Nanobody variants against bacterial ferredoxin

Target, bacterial ferredoxin: MTYVIGSECVDVMDKSCVQECPVDCIYEGARMLYINPDECVDCGACKPACRVEAIYWEGDLPDDQHQHLGDNAAFFHQVLPGRVAPLGSPGGAAAVGPIGVDTPLVAAIPVECP

Starting nanobody, the binder (numbered sequentially, not by an antibody scheme): QVQLQESGGGLVQAGGSLRLSCTTSGFTSKDIVLSWFRQAPGEEREFVGAIVYSNPGTYYADSVKGRFTISRDNAKNTFYLQMNSLKTEDTAVYYCAAEEYLIYWYYPETYWGQGTQVTVSS

The predicted pose of the binder on its target:
């Protein structure tokens, strides 16, 4: 079981959740944050910390957010744009710092003009 | 069984245009991200662009933005890569890849085509 960051995080990246994760499994892309489901210990501390309510327990994930279950995982298991190997499970976001790119799913989401 | 097949590769002069096709079959979901990649000799595979099956949504690498366009024809189960203003550095084997997202599954399935050669001569 894991927690999932959904589309409400896109272009917001509140980051209040990052400090609350006891295993540091919340990683920074360019437009969104991603939870590594293989590192997550299902503690739930990240969910109430998010000021835009973008974090869901996987069992409560709305139907219109279901792609993010697979996409949070894909951030770690697929080769991201501009990279040559998957991130895997680095053992903590602090060890690798901001990744600076997103999955193709998130990157393809239109940017809303102010 | 999911299958991807690229076609439309060939030789083209710099400044020219070419359209690649990726014909798909066997998906059980409509939640698909189709990506194009390319690999030049002696280099790592490079992301080119992606299209999300649920409209709207395309994304392109900076090196091709403004020159390449991804589109789809759902009736033919085919995705296209329209390549304009081609440069010699666009020479590569081009691959389509698809990620299929299923409800209640952590890991999307990733499928790859066999690739099609594009050669841009000066």
């Amino acid at each position: 079981m894991t927690y999932v960051i959904g589309s409400e995080c896109v272009d917001v990246m509140d980051k209040s959740c990052v400090q609350e994760c006891p295993v540091d499994c919340i990683y920074e892309g360019a437009r969104m944050l991603y939870i590594n489901p293989d590192e997550c210990v299902d503690c739930g501390a990240c969910k109430p910390a998010c000021r835009v309510e973008a974090i869901y327990w996987e069992g409560d994930l709305p139907d219109d957010q279901h792609q993010h279950l697979g996409d949070n995982a894909a951030f770690f298991h697929q080769v991201l744009p501009g990279r040559v190997a998957p991130l895997g499970s680095p053992g903590g976001a602090a060890a690798v710092g901001p990744i600076g790119v997103d999955t193709p799913l998130v990157a393809a989401i239109p940017v809303e003009c102010p | 069984q999911v299958q991807l097949q690229e076609s439309g590769g060939g030789l083209v002069q710099a400044g020219g245009s070419l359209r690649l096709s990726c014909t798909t079959s066997g998906f059980t979901s409509k939640d698909i991200v189709l990506s194009w990649f390319r690999q030049a000799p002696g280099e790592e595979r490079e992301f080119v662009g992606a299209i999300v099956y649920s409209n709207p949504g395309t994304y392109y690498a900076d090196s091709v933005k403004g020159r390449f366009t991804i589109s789809r024809d759902n009736a033919k189960n085919t995705f296209y890569l329209q390549m304009n203003s081609l440069k010699t550095e666009d020479t590569a084997v081009y691959y389509c890849a698809a990620e299929e997202y299923l409800i209640y599954w952590y890991y999307p399935e990733t499928y790859w085509g066999q690739g099609t050669q594009v050669t841009v001569s000066s």

All structures and outcomes here were computed predictions, not measurements.

Round 1. Checked Y106R in silico; it looked like an upgrade in predicted binding. In the binder's CDR3, Y106 had hydrogen-bonded to target E58 and rested against target E58 and L69. Arginine kept the L69 contact, reached target P37 and formed a salt bridge with E58. A positive charge on a long aliphatic stem probably suited this patch, where an acid sat beside nonpolar residues. Y106R became the reference.

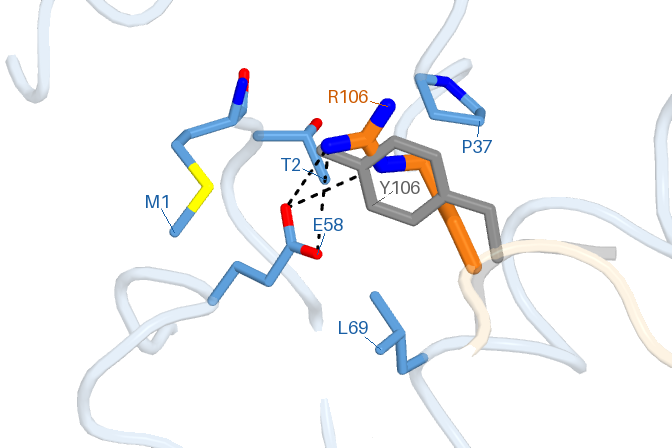
Y106R with target M1, T2, P37, E58 and L69, showing the old side chain in gray, the new one in orange and target residues in blue. The close-ups each come from a single predicted structure, whose polar contacts are dashed; only those that persist from model to model count as bonds in the text.

Round 2. The W105S variant, set against the reference, was predicted to be a roughly equivalent binder. This CDR3 tryptophan had only grazed target L69, and serine did the same. The large ring apparently added little to the interface. The mutation was not carried forward.

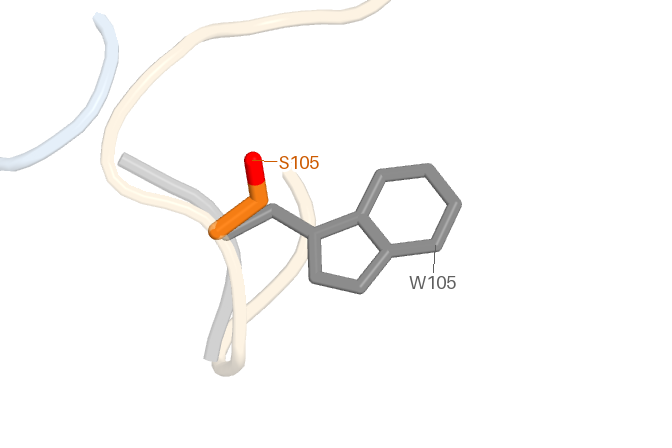
W105S, with no target residue near enough to draw.

Round 3. Owing to D31E/Y59G, the modelled complex weakened greatly. D31 in CDR1 had hydrogen-bonded to target H66 and lain against target H66 and Q67, while Y59 in CDR2 had covered target P81, A107 and A108. The variant could not be placed reliably, so its contacts were unknown. Lengthening the acid or removing the ring could each have done harm, and this round did not separate them. Both mutations were dropped.

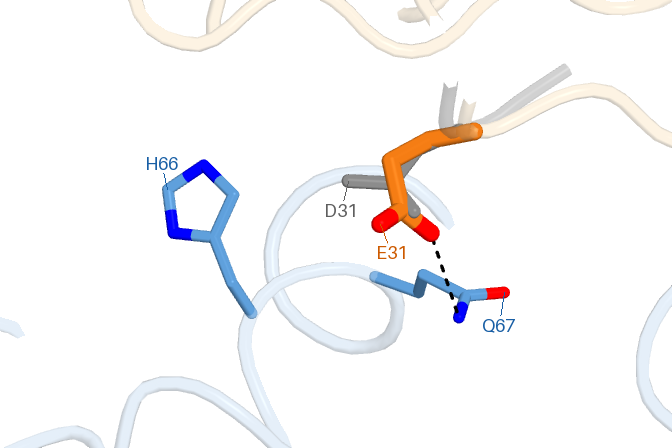
D31E with target H66 and Q67.

Round 4. Entry for N55L, binder against the target: a predicted regression from the reference. N55 in CDR2 had brushed target P110, and leucine made an equally faint contact with target I109. Elsewhere, binder R106 lost its contact with target L69. The leucine may have added hydrophobic surface without burying it, though such marginal contacts explained little. N55 was retained.

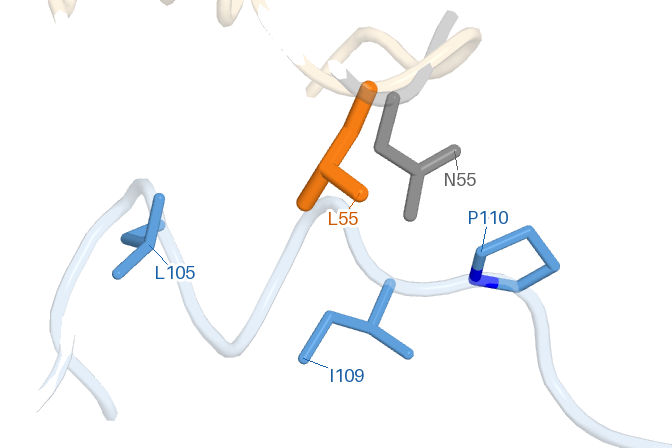
N55L with target L105, I109 and P110.

Round 5. Checked A50G in silico; it looked like a large downgrade in predicted binding. A50 in CDR2 had made only slight contact with target P104, yet the glycine variant had no dependable placement on the target. That contact alone did not account for the loss. Removing the methyl group may have loosened the backbone supporting CDR2. The reference stood.

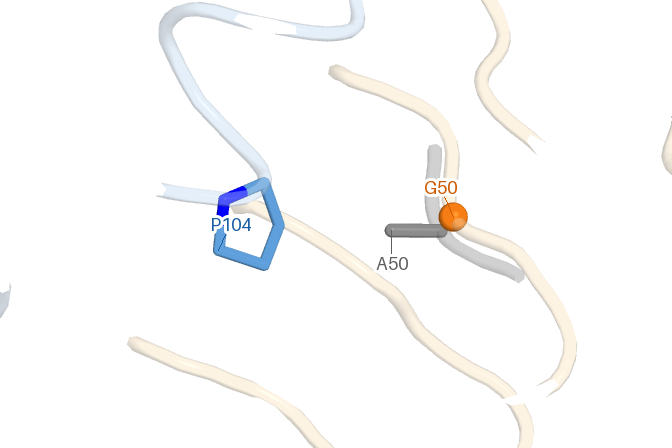
A50G with target P104.

Round 6. The V52L variant, set against the reference, was predicted to be a stronger binder. V52 in CDR2 had leaned on target L105, and leucine spanned both target L105 and A108. Binder T58 also gained a backbone-to-backbone hydrogen bond with target A108, while binder E99 lost its packing against target Q78. One extra carbon of reach seemed to fill this nonpolar patch better. V52L joined Y106R in the reference.

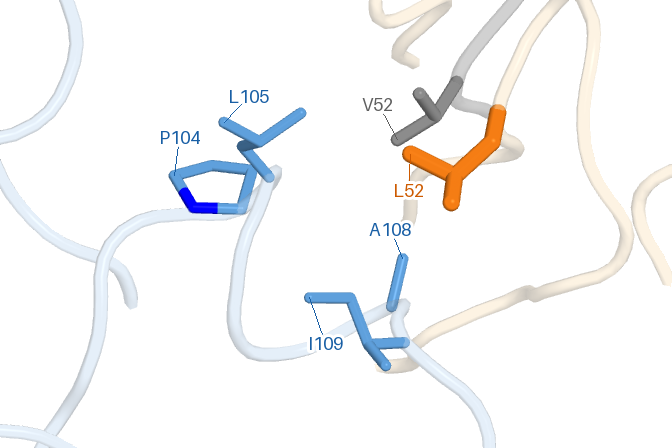
V52L with target P104, L105, A108 and I109.

Round 7. With L52W, the modelled complex weakened sharply. Leucine had fitted against target L105 and A108, whereas the tryptophan variant yielded no trustworthy binding arrangement. Taken with the previous round, this suggested a limited space, which valine underfilled and a rigid double ring overfilled. L52 stayed.

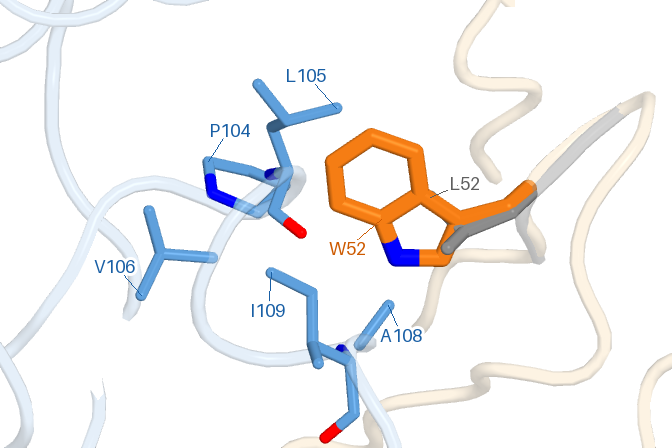
L52W, overlaid on the earlier design's pose, with target P104, L105, V106, A108 and I109.

Round 8. Entry for Y59E: a step back from the reference in computed binding. The CDR2 tyrosine had contacted target P81, A107 and A108; glutamate kept the two alanines but lost P81. Aromatic rings stack well against proline, and a carboxylate is costly to bury among nonpolar residues, so both effects plausibly contributed. The mutation was set aside.

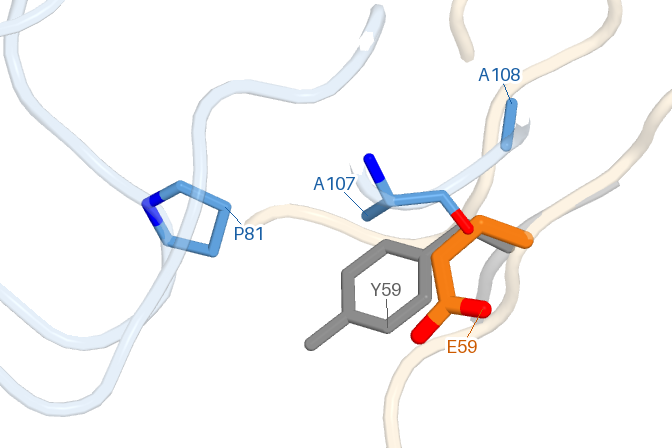
Y59E with target P81, A107 and A108.

Round 9. Checked P56I in silico; it looked like a severe downgrade in predicted binding. P56 in CDR2 had only skimmed target A108 and P110. The variant bound in a different pose, where isoleucine made no consistent target contact. Proline restricts the backbone, so its value probably lay in shaping the loop more than in touching the target. The reference kept P56.

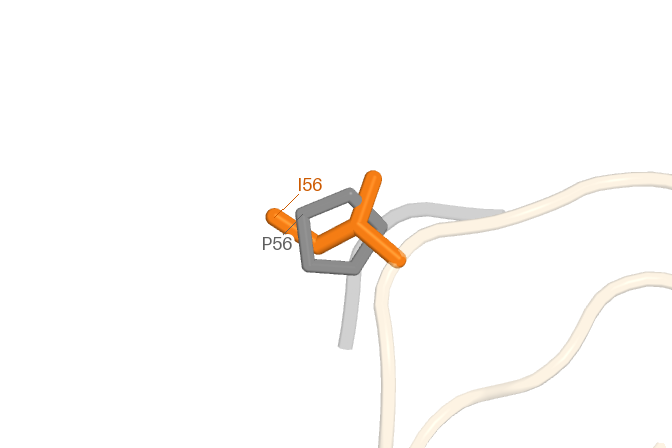
P56I, with the old binder overlaid on the new pose and no target residue near enough to draw.

Round 10. The T110V variant was predicted to bind about as well as the reference. T110 in CDR3 had hydrogen-bonded to target Q78. Valine, similar in shape but lacking the hydroxyl, made only a glancing contact there. The hydrogen bond therefore seemed dispensable when the small, branched shape was preserved. The reference was unchanged.

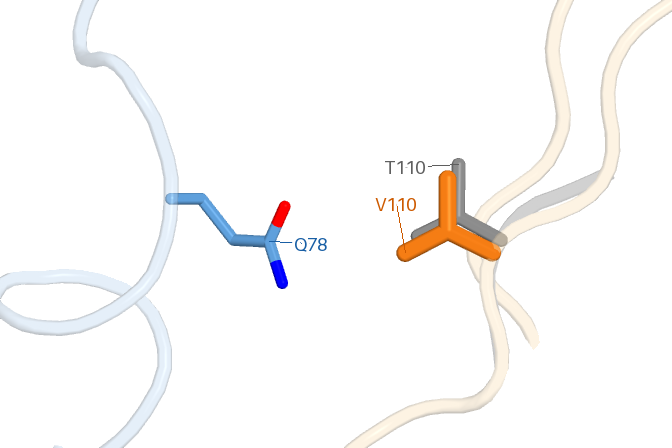
T110V with target Q78.

Round 11. Owing to Y101N, the modelled complex weakened. Y101 in CDR3 had lain along a target helix, contacting Q67, G70 and D71 and hydrogen-bonding to D71. Asparagine kept only the Q67 contact. The pose shifted, binder E99 lost its hydrogen bond to target Q78, and binder P108 came away from target A74. The short amide apparently could not replace a ring that both covered the helix and carried a hydroxyl to the acid. Y101 was retained.

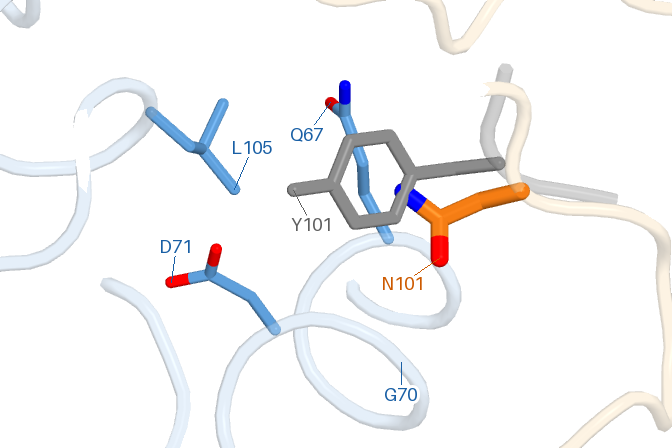
Y101N with target Q67, G70, D71 and L105.

Round 12. Entry for D31T, binder against the target: a large predicted regression from the reference. The CDR1 aspartate had hydrogen-bonded to target H66 and sat against target H66 and Q67. Threonine had no persistent target contact, and the binder adopted another pose. The aspartate's charge or shape may have helped to set CDR1 in place. The mutation was dropped.

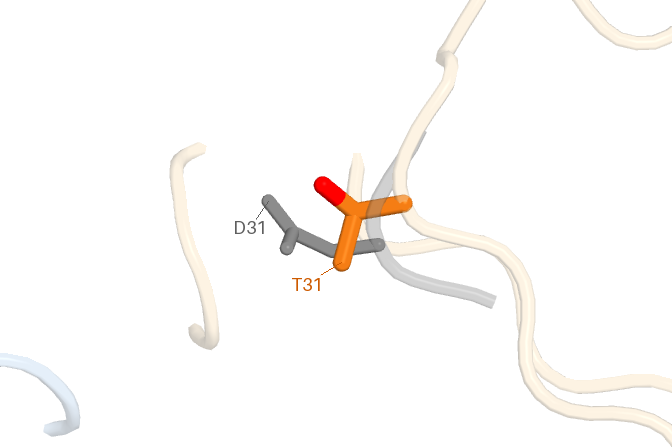
D31T, with the old binder overlaid on the new pose and no target residue near enough to draw.

Round 13. Checked G57V in silico; it looked like a major downgrade in predicted binding. G57 in CDR2 had been just within reach of target A108 and P110, and the valine variant could not be positioned with confidence. Glycine permits tight turns and close approaches, either of which a branched side chain might have prevented. G57 stayed.

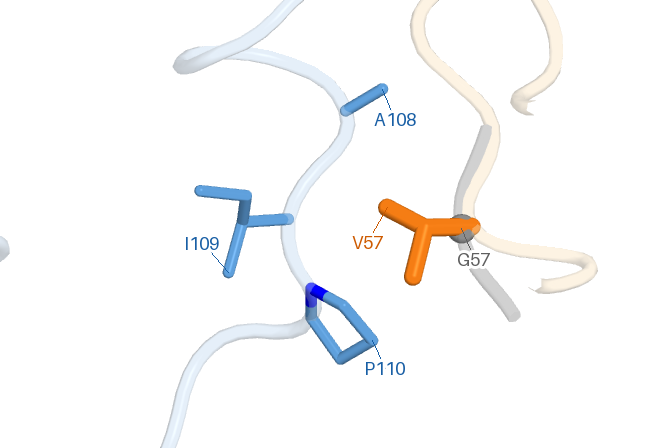
G57V, overlaid on the earlier design's pose, with target A108, I109 and P110.

Round 14. The E99I/I103Y variant, set against the reference, was predicted to be a stronger binder. Both positions lay in CDR3. E99 had hydrogen-bonded to target Q78, while I99 made no lasting target contact. I103 had touched only target H66; tyrosine kept that contact and added packing and a hydrogen bond with target D63. Elsewhere, binder V33 reached target P104, binder Y101 reached target L105, and binder P108 traded its contact with target A74 for a backbone hydrogen bond to target Q78. The new bond to D63 was a plausible contributor, but so was removing the charge at position 99, and neither mutation was tested alone. Both entered the reference.

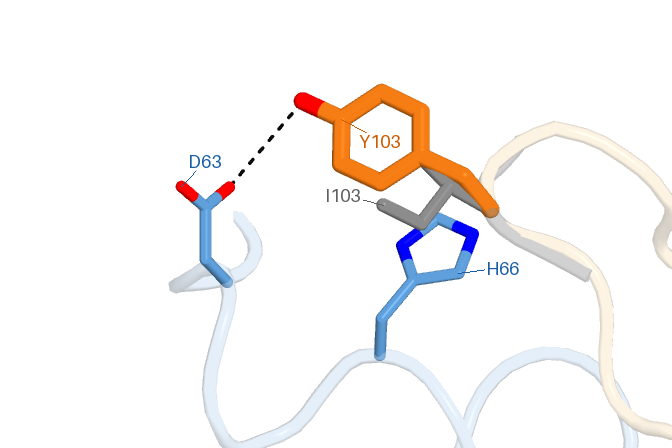
I103Y with target D63 and H66.

Round 15. With D31Y, the modelled complex weakened greatly. In the updated reference, binder D31 only grazed target Q67, yet the tyrosine variant gave no reliable pose. So faint a contact did not explain the result. As with threonine, the replacement may have disturbed the shape or charge of CDR1. The reference kept D31.

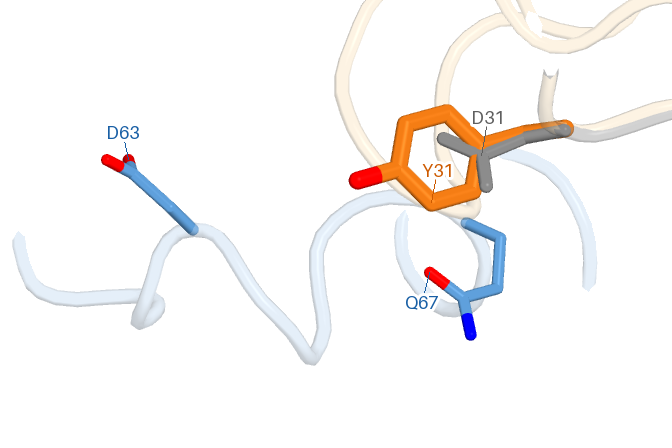
D31Y, overlaid on the earlier design's pose, with target D63 and Q67.

Round 16. Entry for L102W/Y103F: a regression from the reference in computed binding. At CDR3 position 102, leucine and tryptophan alike only brushed target H66. F103 still lay against target D63 and H66 but had no hydroxyl to bond with D63. Binder D31 and R106 gained packing with target Q67 and A73, respectively. However, binder Y101 lost target L105, and binder Y107 lost both its hydrogen bond to target D38 and its contact with target A73. The missing hydroxyl, the added bulk or both could have unsettled the loop. Neither mutation was kept.

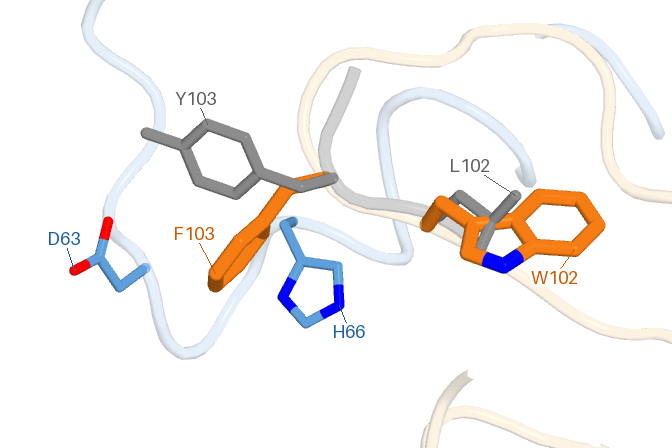
L102W/Y103F with target D63 and H66.

Round 17. Checked L52I/R106I in silico; it looked like a steep downgrade in predicted binding. I52 contacted target L105 and A108, as leucine had. I106 preserved the contacts with target P37 and L69 but could not form arginine's salt bridge to target E58. That lost charge pair was the most visible explanation and agreed with round 1, although a cost from the altered branching at position 52 could not be excluded. The reference stood.

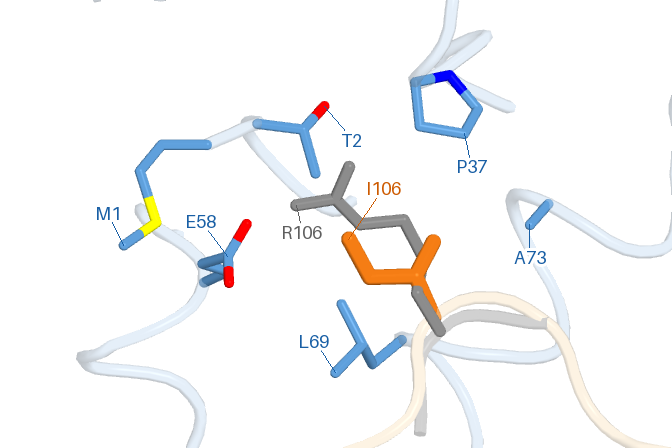
R106I with target M1, T2, P37, E58, L69 and A73.

Round 18. The T110N variant, set against the reference, was predicted to be a weaker binder. Asparagine hydrogen-bonded to target Q78, as threonine had, and binder D31 gained packing with target Q67. However, binder R106 lost target L69, binder Y107 lost target A73, and binder P108 lost its backbone hydrogen bond to Q78. Since valine had been tolerated in an earlier reference, a compact, branched shape here seemed to matter more to CDR3 than the side-chain hydrogen bond. T110 was retained.

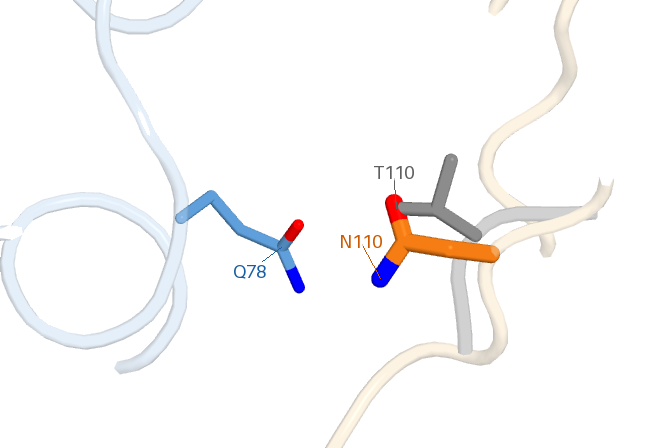
T110N with target Q78.

The best design overall was the reference from round 14, carrying V52L/E99I/I103Y/Y106R. It ranked far above the start in predicted binding, and its interface was modelled with moderate confidence.

Final nanobody: QVQLQESGGGLVQAGGSLRLSCTTSGFTSKDIVLSWFRQAPGEEREFVGAILYSNPGTYYADSVKGRFTISRDNAKNTFYLQMNSLKTEDTAVYYCAAIEYLYYWRYPETYWGQGTQVTVSS

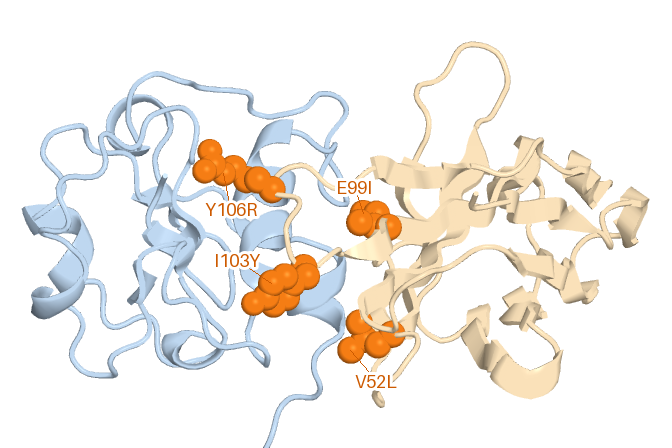
The whole final complex, with the target in pale blue, the binder in pale orange and side chains that differ from the start as orange spheres.

Against this target, the predictions favored a CDR3 that met the target's acids with polar tips while covering the surface beside them. Binder R106 paired with target E58, and binder Y101, Y103 and Y107 hydrogen-bonded to target D71, D63 and D38, respectively. Y103 was favored in combination with I99, and Y107 was never varied. Near target Q78, binder position 110 accepted a small, branched threonine or valine, while binder position 105 did not need its large ring.

On the target's nonpolar patch of P81, P104, L105, A107 and A108, the predictions favored well-sized hydrophobic partners: leucine at binder position 52 and tyrosine at 59, alongside the unvaried binder V33 and F47. They disfavored tryptophan at binder position 52, an acid at 59, asparagine at 101 or 110, and the double mutations that removed the charge of R106 or the hydroxyl of Y103. They also favored leaving binder D31, A50, N55, P56 and G57 alone. These residues had little direct contact with the target, yet every variant that replaced one was predicted to bind worse, possibly because they helped shape the loops.